Client: A loop proline stands out at this site, contacted by every CDR of the starting nanobody. The target is tRNA (cytidine(34)-2'-O)-methyltransferase from Alphaproteobacteria.

Target sequence: MPAPVEIALYEPDIPQNTGAVMRTVACLDVALHIIEPCGFVLSDARMRRSGMDYLDHLVMTRHASWTGFRDSLGDRRLVLLTTAAETRLPAFRFRPGDMLLFGRESAGVPENVHAAADAQVRIPLAPGTRSLNLAASAAMVLATALGQLGAYPGEPDIP

Starting nanobody: QVQLVESGGGMVQPGGSLRLSCAASGFTFSEALMSWVRRAPGKGPEWVSTIGYRGTYKSYADSVKGRFTISRDNAKNTLYLQMNSLKPEDTALYYCATQVYDGGRYRPHWGQGTQVTVSS

Structure prediction before any mutation:
């Protein structure tokens, strides 16, 4: 069974962070969405030449635009991860079908993307700190969601 | 108590059609993401299709895309799978599946399945 949550990166602009997210979602059997344009060149051939075994397990969809991505959602809930959110990650209840959206490292998401989110969640951070690295944030949120949904690889007992 | 009951299976020749149904009770159907999963003889479970809460999101395994159509009727608490252009490799026990929130986490539920056999 595919995982009940998926990750979307809005116009990612740091290739090392995108690569780390790709490894995380591939290892956890979670689908990844890239909402273009990226701030770097993302090519299948270049990724394959990196020699990373996890890429054979990666399910990744590239969307040419925000509008194309939004149209593909259907009735799935869009959950925006943002430091501006009132709801804290430990208090947020994830649902099967959630699309977990992360903004650009440099600038988050524009207002129209923010307004389109059905829910917003933040990772509570120690006072005096600003933000986590994108890949660390994605991993923490995904771990929480998969835990709540009983959806780590191998967890669903299938008769 | 969650219950999922599949029906509509049977024997059919290649190229034929069947419509599976899954009657659901014991949970709020309209708030559940629903899936079809099949198990062929001697094989593990294979995901077939998933449908969103209102039916506007639909996803299919590559092996059935273009031949199978998932749908739901939330007023009747029923999930459907229309299977067209059936092939021998579609022979399997077909289950409907969901996750239901219970006791602080989502738990998977499956029906007993309905047998689909495609052979000459």
């Amino acid at each position: 069974m595919p995982a009940p949550v998926e990750i979307a990166l809005y116009e990612p602009d740091i290739p090392q962070n995108t690569g780390a997210v790709m490894r995380t979602v591939a290892c956890l059997d979670v689908a990844l969405h890239i909402i273009e344009p990226c701030g770097f060149v993302l090519s299948d051939a270049r990724m394959r030449r990196s020699g990373m075994d996890y890429l054979d397990h990666l399910v990744m969809t590239r969307h040419a635009s925000w509008t194309g991505f939004r149209d593909s959602l259907g009735d799935r809930r869009l959950v925006l991860l943002t430091t501006a959110a009132e709801t804290r990650l430990p208090a947020f209840r994830f649902r099967p079908g959630d699309m977990l959206l992360f903004g650009r490292e440099s600038a988050g998401v524009p207002e129209n993307v923010h307004a389109a989110a059905d829910a917003q969640v933040r990772i509570p951070l120690a006072p005096g700190t600003r933000s986590l690295n994108l890949a660390a944030s994605a991993a923490m949120v995904l771990a929480t969601a998969l835990g709540q949904l009983g959806a780590y690889p191998g967890e669903p007992d299938i008769p | 108590q969650v219950q999922l009951v599949e029906s509509g299976g049977g024997m059919v020749q290649p190229g034929g059609s069947l419509r599976l149904s899954c009657a659901a009770s014991g949970f709020t159907f309209s708030e559940a993401l629903m899936s079809w999963v099949r198990r062929a003889p001697g094989k593990g479970p294979e995901w077939v299709s998933t449908i969103g809460y209102r039916g506007t999101y639909k996803s299919y395994a590559d092996s059935v895309k273009g031949r199978f159509t998932i749908s739901r009727d939330n007023a009747k608490n029923t999930l459907y799978l229309q299977m067209n252009s059936l092939k021998p490799e579609d022979t399997a026990l077909y289950y409907c599946a969901t996750q239901v929130y219970d006791g602080g986490r989502y738990r998977p539920h499956w029906g007993q399945g309905t047998q689909v056999t495609v052979s000459s």

What surrounds that proline?

Consultant: It is target Pro96, met by binder Leu33, Tyr53, Gln99 and Tyr106, numbered sequentially rather than by an antibody scheme. The binder's CDR2 gathers around target Asp75, while its framework meets both ends of the target chain, at Met1, Pro2, Ile158 and Pro159. These structures, and every verdict on whether an edit helps or harms binding, are computed rather than measured.

Client: What does Y53R in CDR2 do in the first round?

Consultant: The predicted effect is negative. Arginine keeps the tyrosine's hydrogen bond to the backbone of target Pro96, but the bond from its own backbone to target Asp75 disappears. New framework packing against the target's tail accompanies the edit, so the contacts give no clear cause. Tyr53 stays.

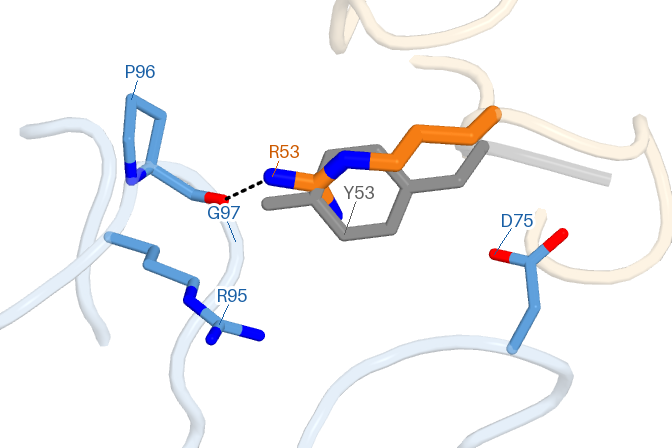
Y53R beside target Asp75 and Pro96, with the old side chain in gray, the new one in orange and target residues in blue. The close-ups each come from a single predicted structure, whose polar contacts are dashed; the description keeps to bonds found in a majority of the models.

Client: And G55I, in the same loop?

Consultant: Predicted affinity is much lower. The backbone of Gly55 hydrogen-bonds to target Asp75, whereas the isoleucine variant cannot be placed reliably. The turn may need glycine's flexibility or lack room for a branched side chain. The starting design stands.

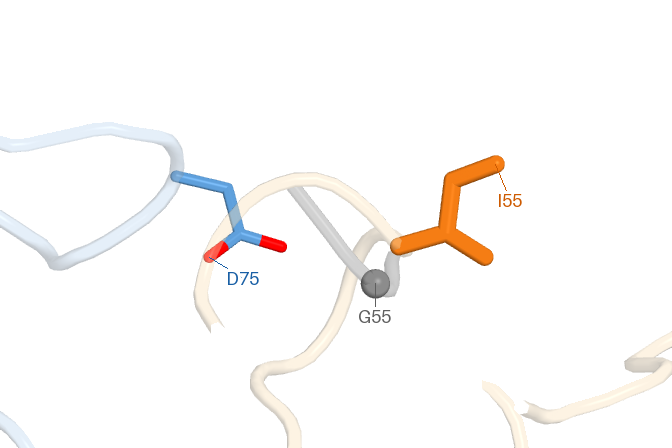
G55I near target Asp75.

Client: How does Q99R in CDR3 fare?

Consultant: It is predicted to boost binding and is carried forward. Gln99 rests on target Pro96 and hydrogen-bonds to the backbone of Leu149. Arginine keeps that bond and lies against target Pro4 instead. Its longer reach and hydrogen-bond donors plausibly suit the carbonyls exposed where the target's helix ends.

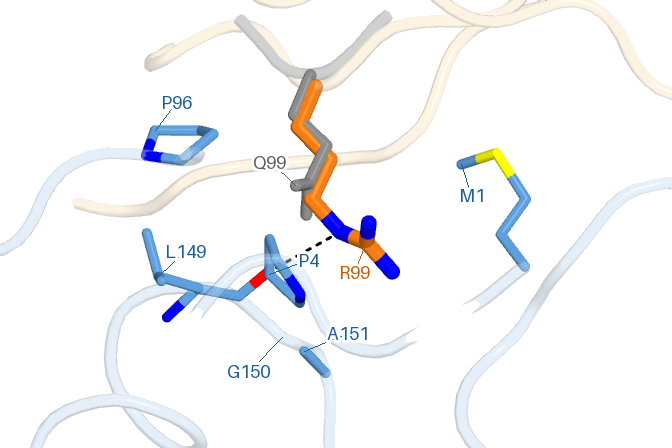
Q99R among target Pro4, Pro96, Leu149 and Gly150.

Client: With Arg99 in place, what about L33W in CDR1?

Consultant: This is expected to be a stronger binder, and it becomes the best design so far. Leucine touches target Pro96 and Gly97; tryptophan keeps both and extends to Pro4 and Arg76. Its broad ring probably fits well against prolines and an arginine side chain. The gain comes even though the backbones of binder Gly55 and Thr56 lose their hydrogen bonds to target Asp75.

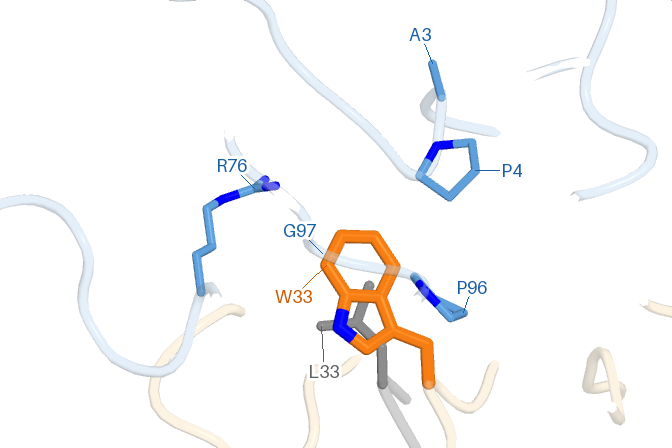
L33W with target Pro4, Arg76, Pro96 and Gly97.

Client: Back at position 53, what does Y53Q do?

Consultant: Predicted affinity is higher, so Gln53 joins Trp33 and Arg99. In the preceding design, Tyr53 both leans on target Pro96 and hydrogen-bonds to its backbone. Glutamine keeps only the bond. A slimmer, neutral donor may make it more comfortably than either tyrosine or charged arginine.

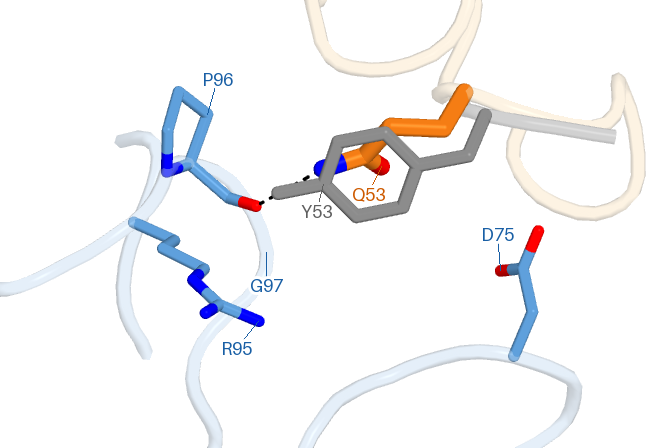
Y53Q beside target Asp75, Arg95 and Pro96.

Client: What happens with Y106L in CDR3?

Consultant: The predicted effect is strongly negative, and Tyr106 stays. The tyrosine lies against target Phe94, Pro96, Gln148 and Leu149, hydrogen-bonds to the Phe94 backbone, and pairs backbone to backbone with Gln148. Leucine retains only the Leu149 contact. Binder Tyr101 picks up bonds to Phe94 and Gln148, but these apparently cannot replace a ring that bridges the target's loop and helix.

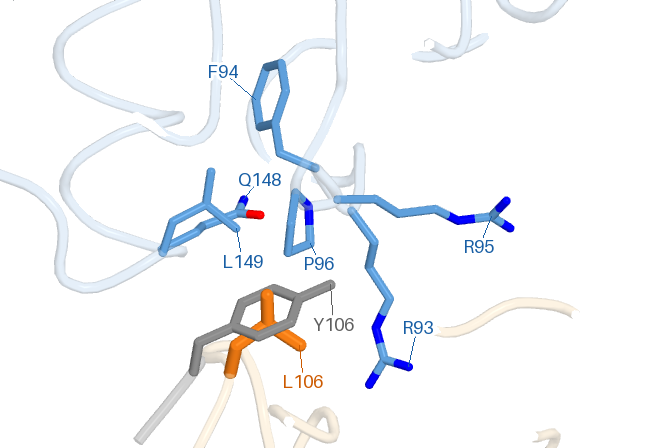
Y106L among target Phe94, Pro96, Gln148 and Leu149.

Client: How does R99F compare with the best design so far?

Consultant: It is expected to be a far weaker binder. By now Arg99 hydrogen-bonds to the backbones of target Leu149, Gly150 and Glu155 and rests against Ala151. With phenylalanine, no dependable bound arrangement emerges. Its side chain cannot donate hydrogen bonds, as both glutamine and arginine can, which is a likely reason. Arg99 is kept.

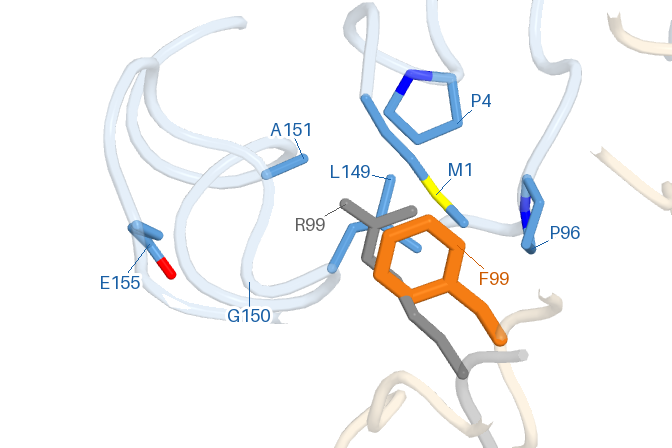
R99F with target Leu149, Gly150, Ala151 and Glu155.

Client: And T50I, in CDR2?

Consultant: It is predicted to diminish binding and is dropped. Thr50 sits against target Pro2, while isoleucine only grazes Met1 and Pro2. Binder Arg99 trades its bond to target Leu149 for one to Pro156 and a salt bridge with Asp157, and binder Arg39 and Pro108 lose contacts with the tail. The extra bulk may shift the fit without adding useful packing.

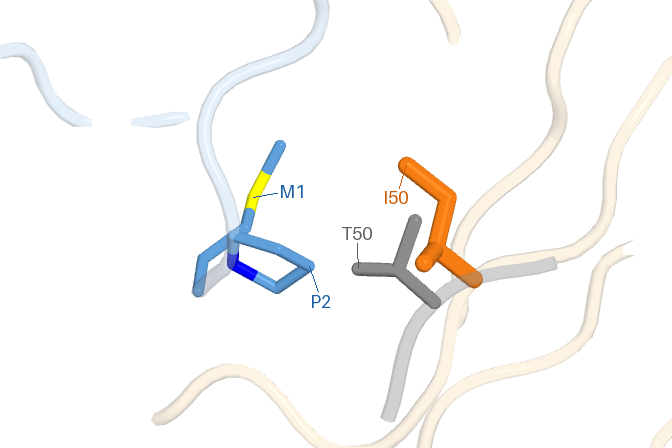
T50I beside target Met1 and Pro2.

Client: What comes of Y101D in CDR3?

Consultant: Predicted affinity is far lower, so Tyr101 remains. The tyrosine lies against target Arg93, but aspartate finds no lasting contact despite its complementary charge. Binder Tyr106 also loses its hold on target Phe94. This suggests that the ring both covers the arginine and supports the rest of CDR3.

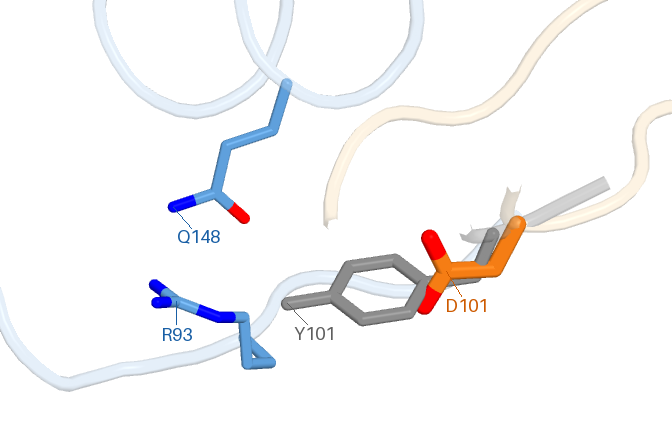
Y101D near target Arg93 and Gln148.

Client: What does the round with W33M show?

Consultant: A large negative predicted effect. Methionine still touches target Pro96 and Gly97 but misses Pro4 and Arg76, much as leucine does. Other contacts shuffle too, with binder Tyr101 leaving target Arg93. A flexible hydrophobic chain seems unable to span what the indole covers, and Trp33 stays.

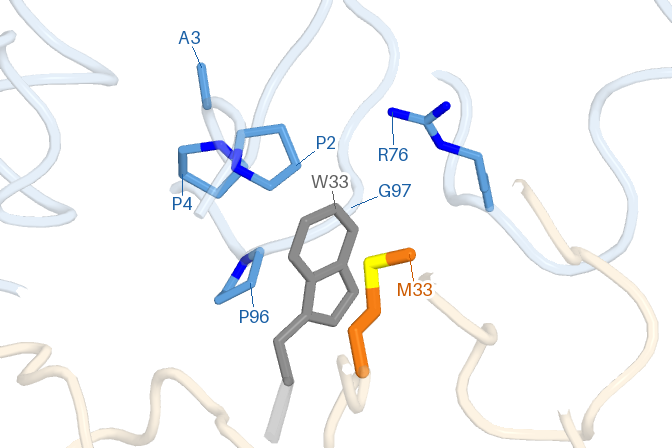
W33M among target Pro4, Arg76, Pro96 and Gly97.

Client: How about R54A in CDR2?

Consultant: That edit is predicted to diminish binding sharply and is set aside. Alanine keeps the backbone hydrogen bond to target Asp75 but loses arginine's packing against it. Removing a positive charge near the aspartate may also matter. Binder Arg39, Arg99 and Pro108 lose or exchange contacts as well, so the cost may not be wholly local.

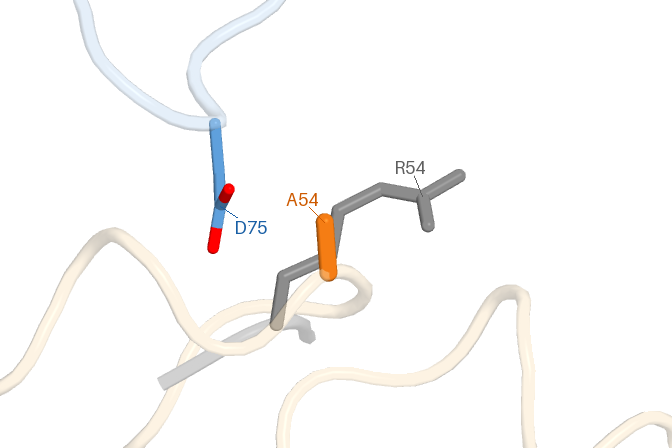
R54A beside target Asp75.

Client: And Q53F?

Consultant: The variant is expected to be a much weaker binder, so Gln53 is retained. Glutamine's hydrogen bond to the backbone of target Pro96 is gone, and phenylalanine merely brushes Asp75. Tyrosine, arginine and glutamine all make that bond, which suggests that a donor matters here, although the bond alone does not explain their order.

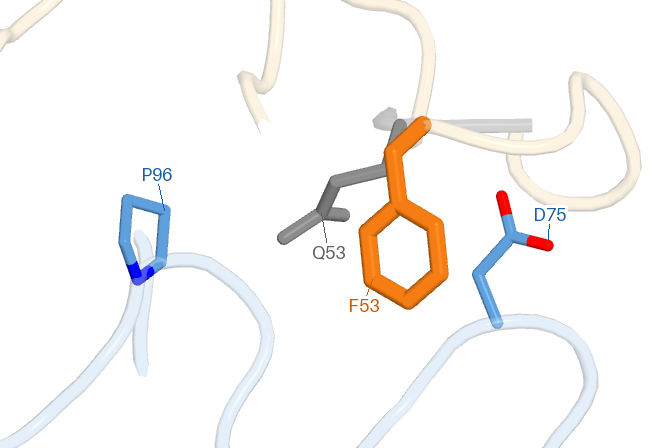
Q53F with target Asp75 and Pro96.

Client: What does Y106E do?

Consultant: Predicted affinity is much lower than for the best design so far. Where tyrosine reaches from target Phe94 and Pro96 across to Gln148 and Leu149, glutamate yields no trustworthy model of the complex. A carboxylate is probably ill suited to nonpolar side chains and backbone carbonyls.

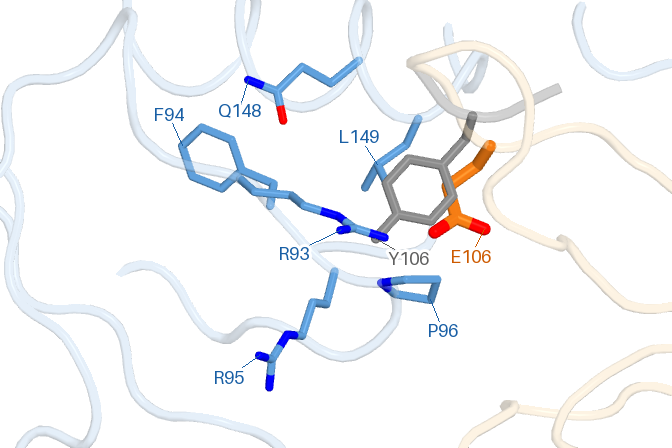
Y106E among target Phe94, Pro96, Gln148 and Leu149.

Client: And the opposite charge, Y106K?

Consultant: Here too the predicted effect is strongly negative. The variant's placement is uncertain, so none of tyrosine's contacts can be assumed to survive. Taken with leucine and glutamate, lysine points to a need for the ring and perhaps its hydroxyl, which neither charge nor aliphatic bulk replaces. Tyr106 stays.

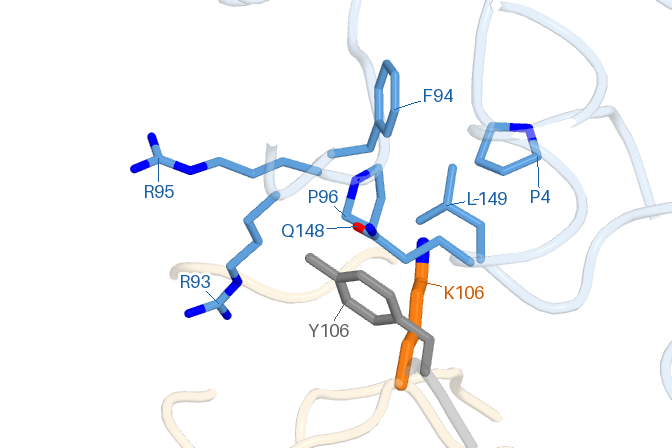
Y106K, laid onto the earlier design's pose, with target Phe94, Pro96, Gln148 and Leu149.

Client: How does S35V in CDR1 turn out?

Consultant: It is predicted to diminish binding and is not kept. Ser35 only skims target Met1, and valine makes no consistent contact. Binder Tyr106 loses its packing with target Gln148, while binder Trp33 and Tyr57 gain contacts with Asp75 and Arg76. These mixed changes do not explain the result.

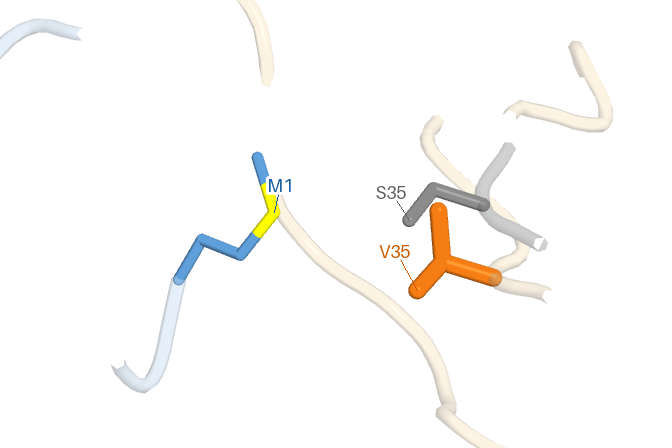
S35V near target Met1.

Client: What about Y101F?

Consultant: Predicted affinity is lower, though the drop is smaller than with aspartate. Phenylalanine keeps the contact with target Arg93 and adds Gln148. Elsewhere, binder Arg39 loses its bond to target Ile158, and binder Pro108 moves from Pro156 to Asp157. The ring seems to do much of the work, but no direct contact explains the hydroxyl's advantage. Tyr101 remains.

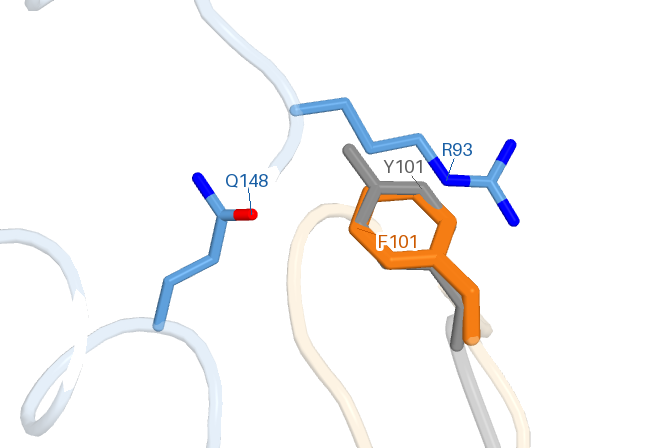
Y101F beside target Arg93 and Gln148.

Client: And W33D?

Consultant: This is expected to be a far weaker binder, so Trp33 is kept. Tryptophan covers target Pro4, Arg76, Pro96 and Gly97, whereas the aspartate variant settles into no reliable position. A short, charged side chain presumably leaves that surface bare, even with Arg76 nearby as a possible partner.

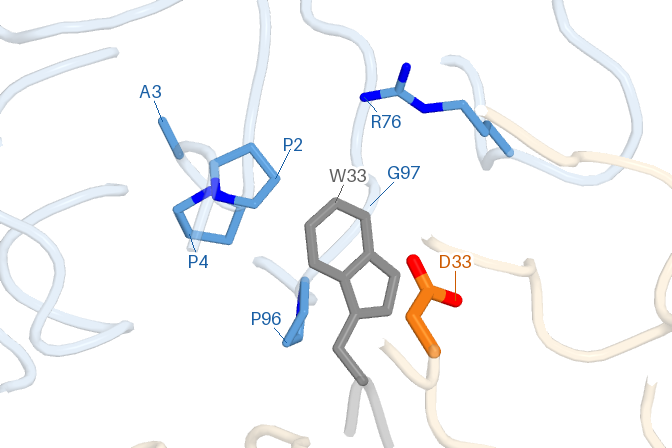
W33D with target Pro4, Arg76, Pro96 and Gly97.

Client: Which design is best overall?

Consultant: The one carrying L33W, Y53Q and Q99R. Its predicted affinity is much higher than that of the starting nanobody, and its interface is modelled with confidence.

Final sequence: QVQLVESGGGMVQPGGSLRLSCAASGFTFSEAWMSWVRRAPGKGPEWVSTIGQRGTYKSYADSVKGRFTISRDNAKNTLYLQMNSLKPEDTALYYCATRVYDGGRYRPHWGQGTQVTVSS

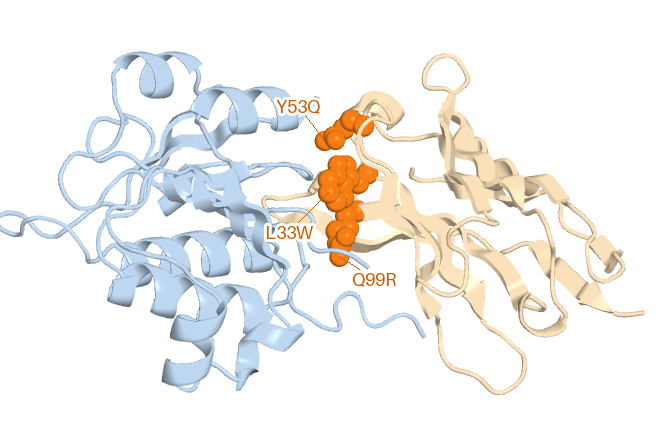
The whole final complex, with the target in pale blue, the binder in pale orange and the side chains changed by L33W, Y53Q and Q99R as orange spheres.

Client: So what does this target want from a binder?

Consultant: The predictions favor broad aromatic side chains around target Pro96 and hydrogen-bond donors facing exposed backbone. On the binder, that means tryptophan at 33 to reach target Pro4 and Arg76, tyrosine at 106 to bridge loop and helix, and a ring at 101, preferably tyrosine, against target Arg93. The favored donors are glutamine at 53, for the Pro96 backbone, and arginine at 99, for the backbones of target Leu149, Gly150 and Glu155.

Near target Asp75, the predictions favor keeping binder Arg54 and Gly55, and they prefer the small polar Ser35 and Thr50 to the hydrophobic replacements tried. Binder framework residues such as Arg39, Trp47 and Trp110 hold the target's chain ends in the model, though no edit tests them. The changes to avoid are smaller side chains at 33 or 54, loss of the ring at 101 or 106, branched bulk at 55, and phenylalanine in place of a donor at 53 or 99. A nearby target arginine is not reason enough to add an acid, since aspartate at either 33 or 101 is predicted to diminish binding greatly.